The starting design is an 85-residue minibinder against a cupin domain-containing protein from Enterobacterales. It lays two helices across a largely hydrophobic patch of the target's strands and neighbouring loops.

Target sequence: MKINNLEAMYKGWFVGDFIPSIYSTSDIEIAVKYYDCGDYEESHTHKIATELTVIIEGEAKMNDTIFRKGDIITLLPGDETDFYALSKVTTVVVKYPSVKNDKYISEK

Starting binder: LSEEMRELIEIVARIFRQLMERLEEAMEEVRKKKKKKKKKEKGGGEEEEEEEEEEELEEEEEELELAYKIAKLAEKVLKKILEAQ

Co-folded model of the target and the binder:
Amino acid sequence: MKINNLEAMYKGWFVGDFIPSIYSTSDIEIAVKYYDCGDYEESHTHKIATELTVIIEGEAKMNDTIFRKGDIITLLPGDETDFYALSKVTTVVVKYPSVKNDKYISEK
Amino acid sequence: LSEEMRELIEIVARIFRQLMERLEEAMEEVRKKKKKKKKKEKGGGEEEEEEEEEEELEEEEEELELAYKIAKLAEKVLKKILEAQ
Repeated sequence: MKINNLEAMYKGWFVGDFIPSIYSTSDIEIAVKYYDCGDYEESHTHKIATELTVIIEGEAKMNDTIFRKGDIITLLPGDETDFYALSKVTTVVVKYPSVKNDKYISEK
Repeated sequence: LSEEMRELIEIVARIFRQLMERLEEAMEEVRKKKKKKKKKEKGGGEEEEEEEEEEELEEEEEELELAYKIAKLAEKVLKKILEAQ
């Protein structure tokens, strides 16, 4: 049985080297993410992957900077950011390449 | 593939296509600034500030090129999914 619903995907990730997915590849990971006002993601980093986030709708705060519809945020390997939704937010996210266990939480 | 999911993938592919276009424009702007800076260096100028600015422009161009490569690959993958349907 193939899963063809974004709600069945893990945190909106539907392309990549993981299960579940619509298309399996190690080249990239792609997600569409929906946030409600006040949603928060703790500060994190990747050591190998570059993450590209496009704000499709709404406003979000990342590292004390406010980003809005049309903004593009590039996180190079080692870059650190949190995410706080200031409104309902929709993002499109891609990570290059798809790497298992590359997300590190930055709490101390 | 549900009709809803197919429609979403079409929208996302278009978003990456538009992103590539914006990134091309941004890269062109950075390259123009680098060209102006090279003309200024030939004519002389403030060396310390120009070196910091040149380094920032090179970093910006590299970041934009990487983002373009990623967006291009993302659109390609999404189109493959749509064609398989």

On the first helix, Met5 nestles against the target's Leu6, Phe14 and Ile22, followed along the surface by binder residues Leu8, Val12, Ile15, Phe16 and Leu19. On the second, Ile70 meets the target's Thr50, Leu52, Val94 and Tyr96.

All structures are predicted, and the effect of each sequence change is inferred from those predictions, with nothing measured. Each candidate carries edits to the parent, the best binder so far.

## Candidate 1

With leucine in place of Ile15 and valine in place of Ile70, computed binding drops sharply. In the parent, Ile15 rests on target Ile56 and Ile70 sits in its cluster around target Leu52. The candidate has no reliable pose. Reshaping one side chain or shortening the other may spoil the fit, but their effects cannot be separated.

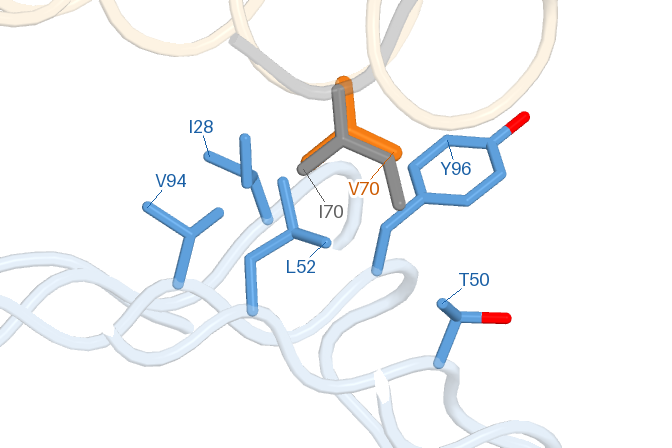
Valine in place of Ile70 near target Thr50, Leu52, Val94 and Tyr96, with the old side chain gray, the new one orange and target residues blue. Each close-up shows one of several predicted models, with close polar atoms joined by dashes; the description keeps to bonds found in a majority of the models.

## Candidate 2

Isoleucine in place of Leu66 scores level with the parent. The side chain trades target Thr50 for Leu76, while binder Ala74 gains target Val94 and binder Ala67 loses target Leu52. These exchanges seem to cancel, and the parent stays.

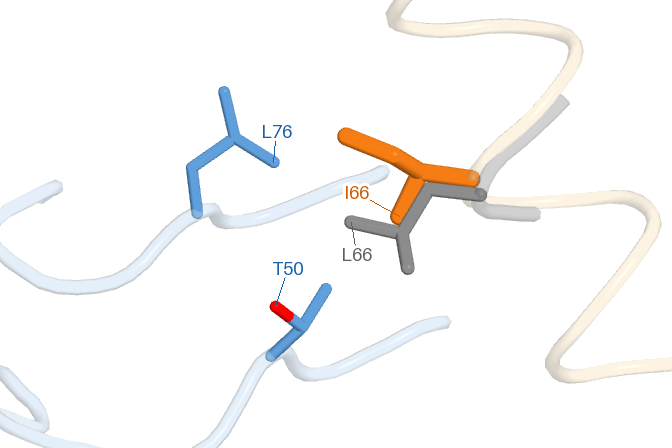
Isoleucine in place of Leu66, with target Thr50 and Leu76.

## Candidate 3

This candidate has lysine in place of Val12 and tryptophan in place of Leu78, and scores far below the parent. Val12 ordinarily touches target Val92, and Leu78 touches target Phe14 and Ile30. No dependable pose emerges. Either burying a charge or forcing in a large ring could disrupt such nonpolar packing.

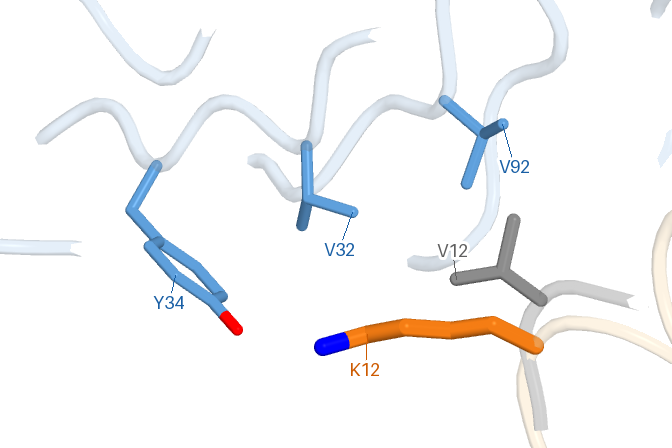
Lysine in place of Val12, laid onto the parent's pose, with target Val32, Tyr34 and Val92.

## Candidate 4

Computed binding goes up with phenylalanine in place of Leu23 and lysine in place of Leu73. Leu23 only grazed target Ile72, whereas the larger ring lies against both it and target Leu52. Lys73 gives up leucine's contact with target Ile28, keeps Tyr96 and forms a salt bridge to Asp27. Binder Ile9, Phe16 and Leu19 also gain contacts.

Fuller hydrophobic packing and a matched charge are both plausible contributors. The candidate becomes the parent, carrying both edits forward.

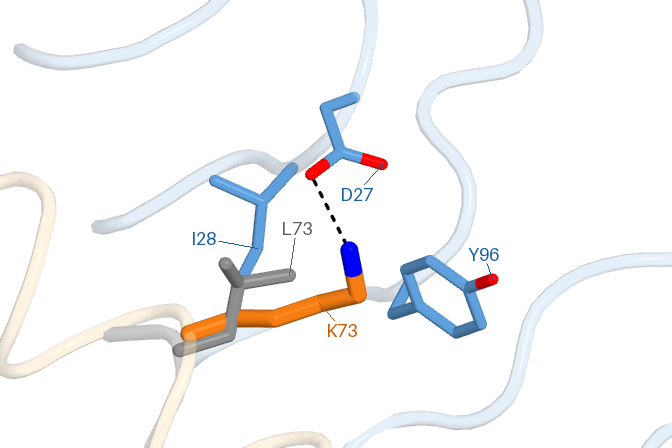
Lysine in place of Leu73, with target Asp27, Ile28 and Tyr96.

## Candidate 5

Phenylalanine in place of Leu1, together with methionine in place of Ser2, leaves computed binding essentially unchanged. In this parent, Leu1 leans on target Ile22 and Ser2 hydrogen-bonds to the backbone of target Asn4. Both replacements merely brush the target, suggesting that these terminal contacts add little. Neither edit is kept.

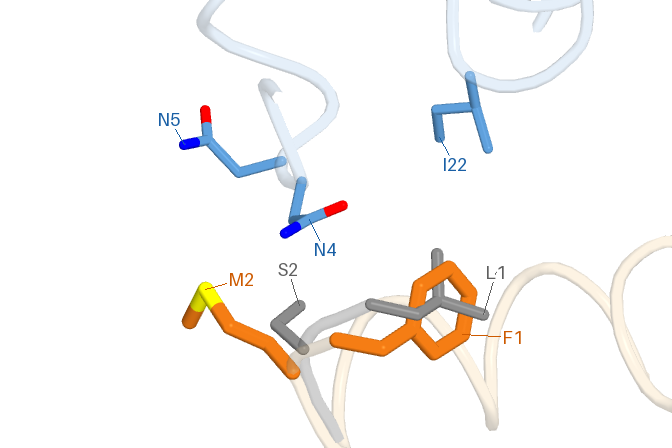
Phenylalanine in place of Leu1 and methionine in place of Ser2, with target Asn4, Asn5 and Ile22.

## Candidate 6

Isoleucine in place of Glu63 scores about the same as the parent and is set aside. Either side chain lies against target Leu76, so swapping a charge for a hydrophobic group on this part of the second helix finds no new partner.

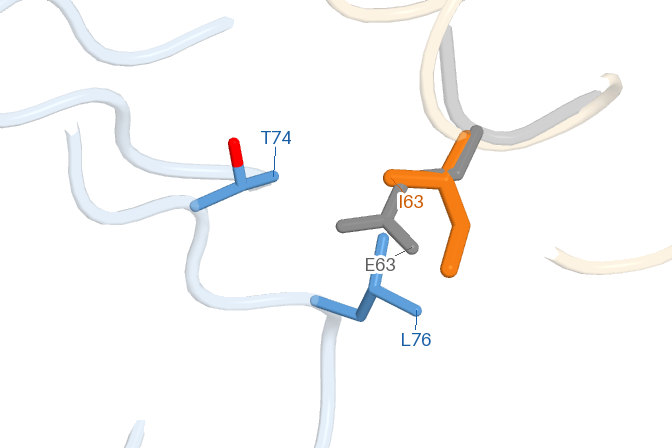
Isoleucine in place of Glu63, with target Thr74 and Leu76.

## Candidate 7

Computed binding holds steady with glutamine in place of Arg22. Arginine hydrogen-bonds to the backbone of target Gly70 and rests on Ile72, which the shorter glutamine hardly reaches. Binder Phe23 also loses target Leu52. These contacts appear dispensable here, but with no gain, Arg22 remains.

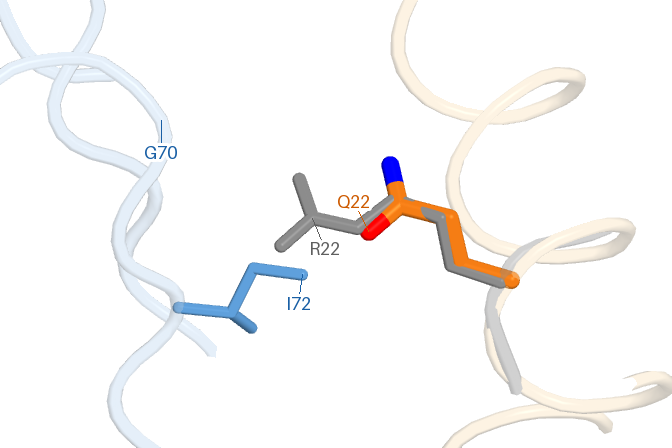
Glutamine in place of Arg22, with target Gly70 and Ile72.

## Candidate 8

Valine in place of Met5 and alanine in place of Val77 put this candidate far below the parent. Methionine spans target Asn5, Leu6, Phe14 and Ile22, while valine only skims Ile22. On the second helix, Ala77 keeps target Tyr23 but loses Val15. Both edits remove nonpolar bulk, probably leaving gaps. More contact vanishes at position 5, though neither edit is tested alone.

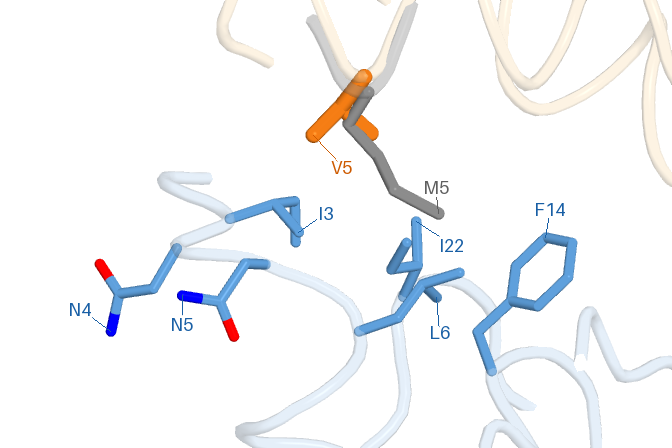
Valine in place of Met5, with target Asn5, Leu6, Phe14 and Ile22.

## Candidate 9

Threonine in place of Ser2 makes no real difference to computed binding. It also carries a hydroxyl, and the hydrogen bond to the backbone of target Asn4 persists. The parent keeps its serine.

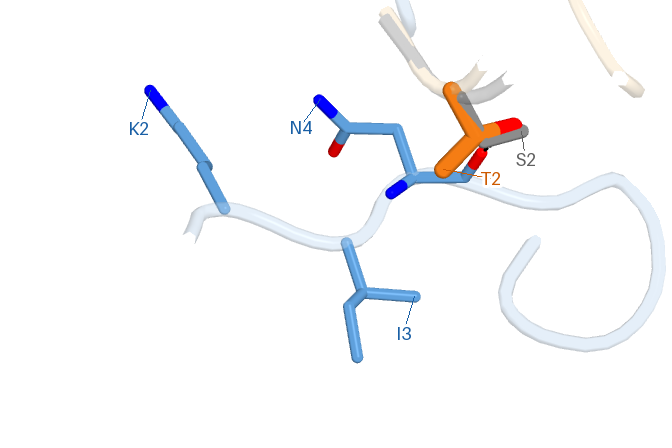
Threonine in place of Ser2, with target Lys2, Ile3 and Asn4.

## Candidate 10

Given serine in place of Leu8 and arginine in place of Lys73, computed binding falls steeply. The parent's Leu8 covers target Val32, and its Lys73 pairs with target Asp27. The candidate cannot be placed with confidence. Arginine preserves the charge, so losing leucine's hydrophobic bulk is a reasonable suspect, although arginine's larger tip could also fit poorly.

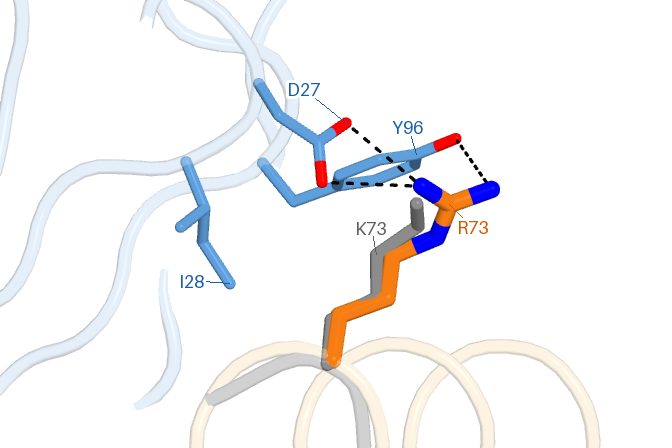
Arginine in place of Lys73, with target Asp27, Ile28 and Tyr96.

## Candidate 11

A candidate with tyrosine in place of Glu63 and tryptophan in place of Ile70 scores far below the parent. Its pose is too uncertain to yield contacts. Glu63, beside target Leu76, has already tolerated isoleucine, whereas Ile70 is closely surrounded. Crowding by tryptophan is a likely explanation, but tyrosine may share the blame.

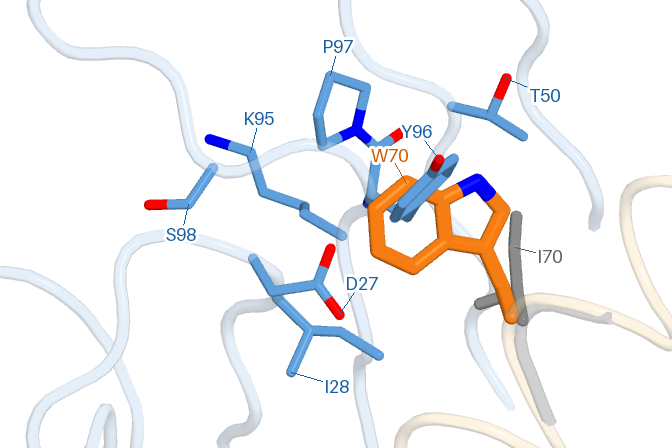
Tryptophan in place of Ile70, laid onto the parent's pose, with target Ile28, Thr50 and Tyr96.

## Candidate 12

Phenylalanine in place of Lys73 sends computed binding down a long way. The ring touches target Asp27, Ile28 and Tyr96 but cannot form the salt bridge, and binder Lys69 loses its hydrogen bond and packing with target Tyr96. A bulky, uncharged ring beside a carboxylate seems a poor substitute for lysine. This single edit supports Lys73's value without establishing its share of candidate 4's gain.

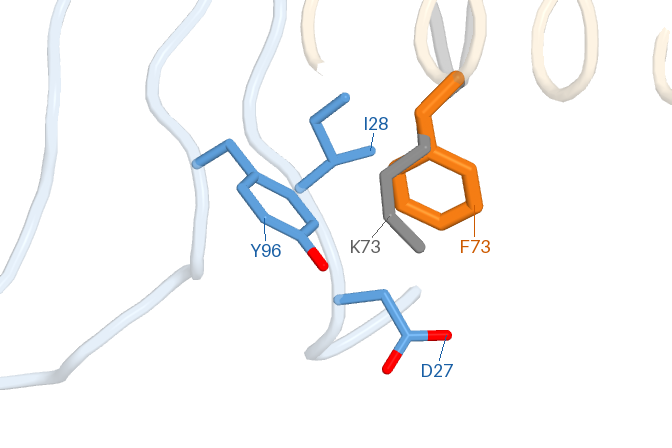
Phenylalanine in place of Lys73, with target Asp27, Ile28 and Tyr96.

## Candidate 13

With tyrosine in place of Leu1 and tryptophan in place of Ala67, the candidate scores below the parent. Tyr1 makes only glancing contact, like Phe1 earlier. Alanine touches just target Leu52, and tryptophan adds Thr50, Thr74 and Leu76. However, binder Leu66 loses target Thr50 and binder Ile70 loses target Leu52, so the ring may be displacing its neighbours.

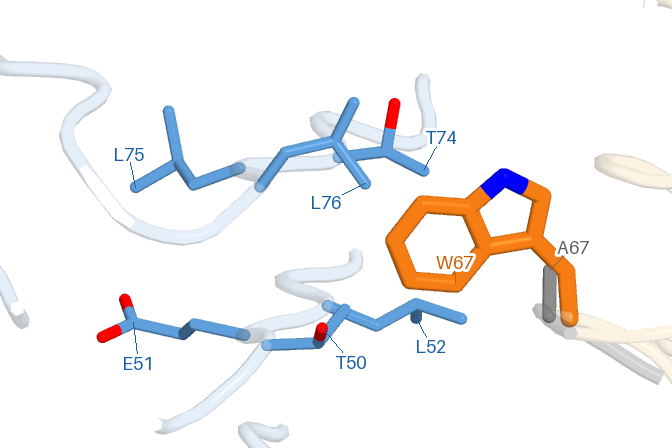
Tryptophan in place of Ala67, with target Thr50, Leu52, Thr74 and Leu76.

## Candidate 14

Alanine in place of Leu1 scores above the parent. Leucine's contact with target Ile22 disappears, alanine scarcely touches target Asn4, and binder Ile9 loses target Phe14. The contacts do not explain the gain. This candidate becomes the parent.

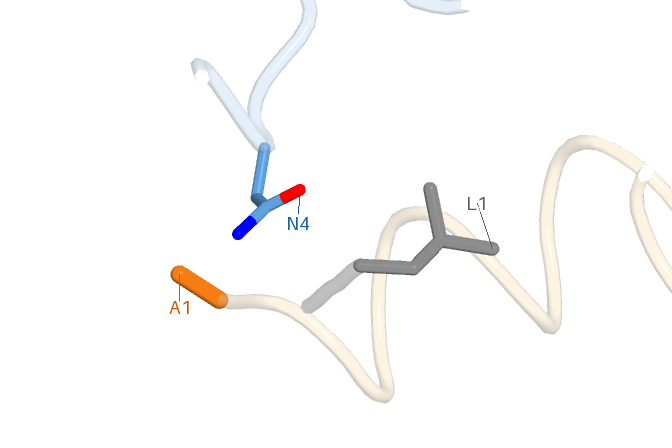
Alanine in place of Leu1 near target Asn4, with the old binder laid onto the new pose.

## Candidate 15

On the new parent, isoleucine in place of Glu63 again leaves computed binding about where it was. It keeps target Leu76 but loses Thr74, while binder Leu66 and Lys73 pick up contacts to no evident benefit. Glu63 stays.

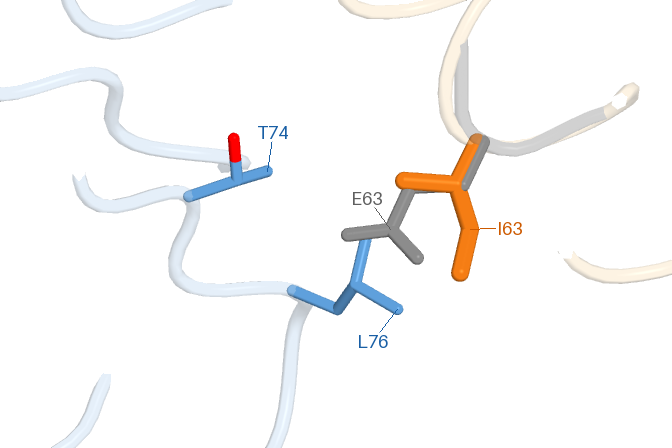
Isoleucine in place of Glu63, with target Thr74 and Leu76.

## Candidate 16

Methionine in place of Ala1 plus isoleucine in place of Leu66 scores on a par with the parent. Met1 barely reaches the target, so alanine's earlier gain is hard to attribute to size alone. Ile66 again swaps target Thr50 for Leu76. Among other shifts, binder Lys69 loses its hydrogen bond to target Tyr96, suggesting that bond is not essential. Neither edit is kept.

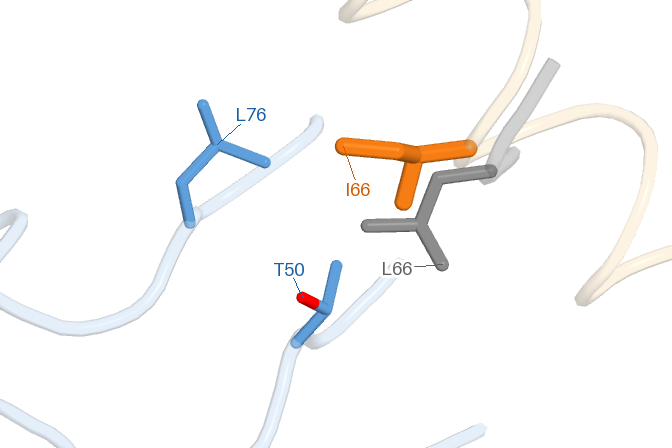
Isoleucine in place of Leu66, with target Thr50 and Leu76.

## What the target wants

The best design is candidate 14, which carries Ala1, Phe23 and Lys73. It scores above the start and has a confidently predicted interface.

Final binder: ASEEMRELIEIVARIFRQLMERFEEAMEEVRKKKKKKKKKEKGGGEEEEEEEEEEELEEEEEELELAYKIAKKAEKVLKKILEAQ

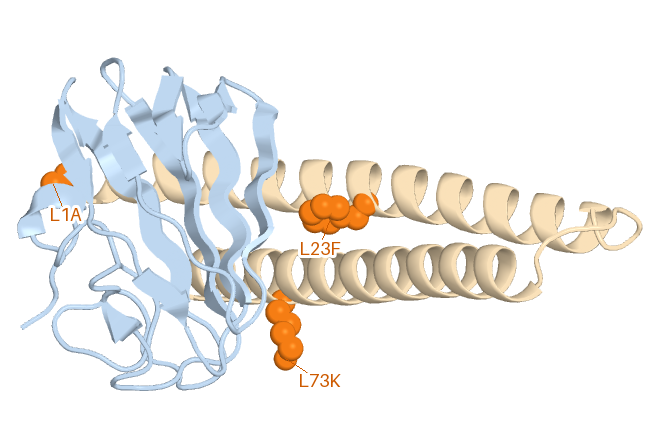
The final complex, with the target pale blue, the binder pale orange and side chains that differ from the start as orange spheres.

The predictions favor a continuous, closely fitted hydrophobic face. The binder's first helix supplies Met5, Leu8, Val12, Ile15, Phe16, Leu19 and Phe23, and its second supplies Ile70, Val77, Leu78 and Ile81. The evidence here comes from modelled contacts and paired edits, so individual requirements remain uncertain. The clearest single preference is at binder position 73, for lysine over phenylalanine opposite target Asp27.

Binder positions 2, 22, 63 and 66 tolerate some substitutions without gain, and alanine at position 1 improves on leucine for unclear reasons. The predictions argue against shrinking the hydrophobic side chains, putting polar or charged groups among them, or introducing tryptophan at binder positions 67, 70 or 78.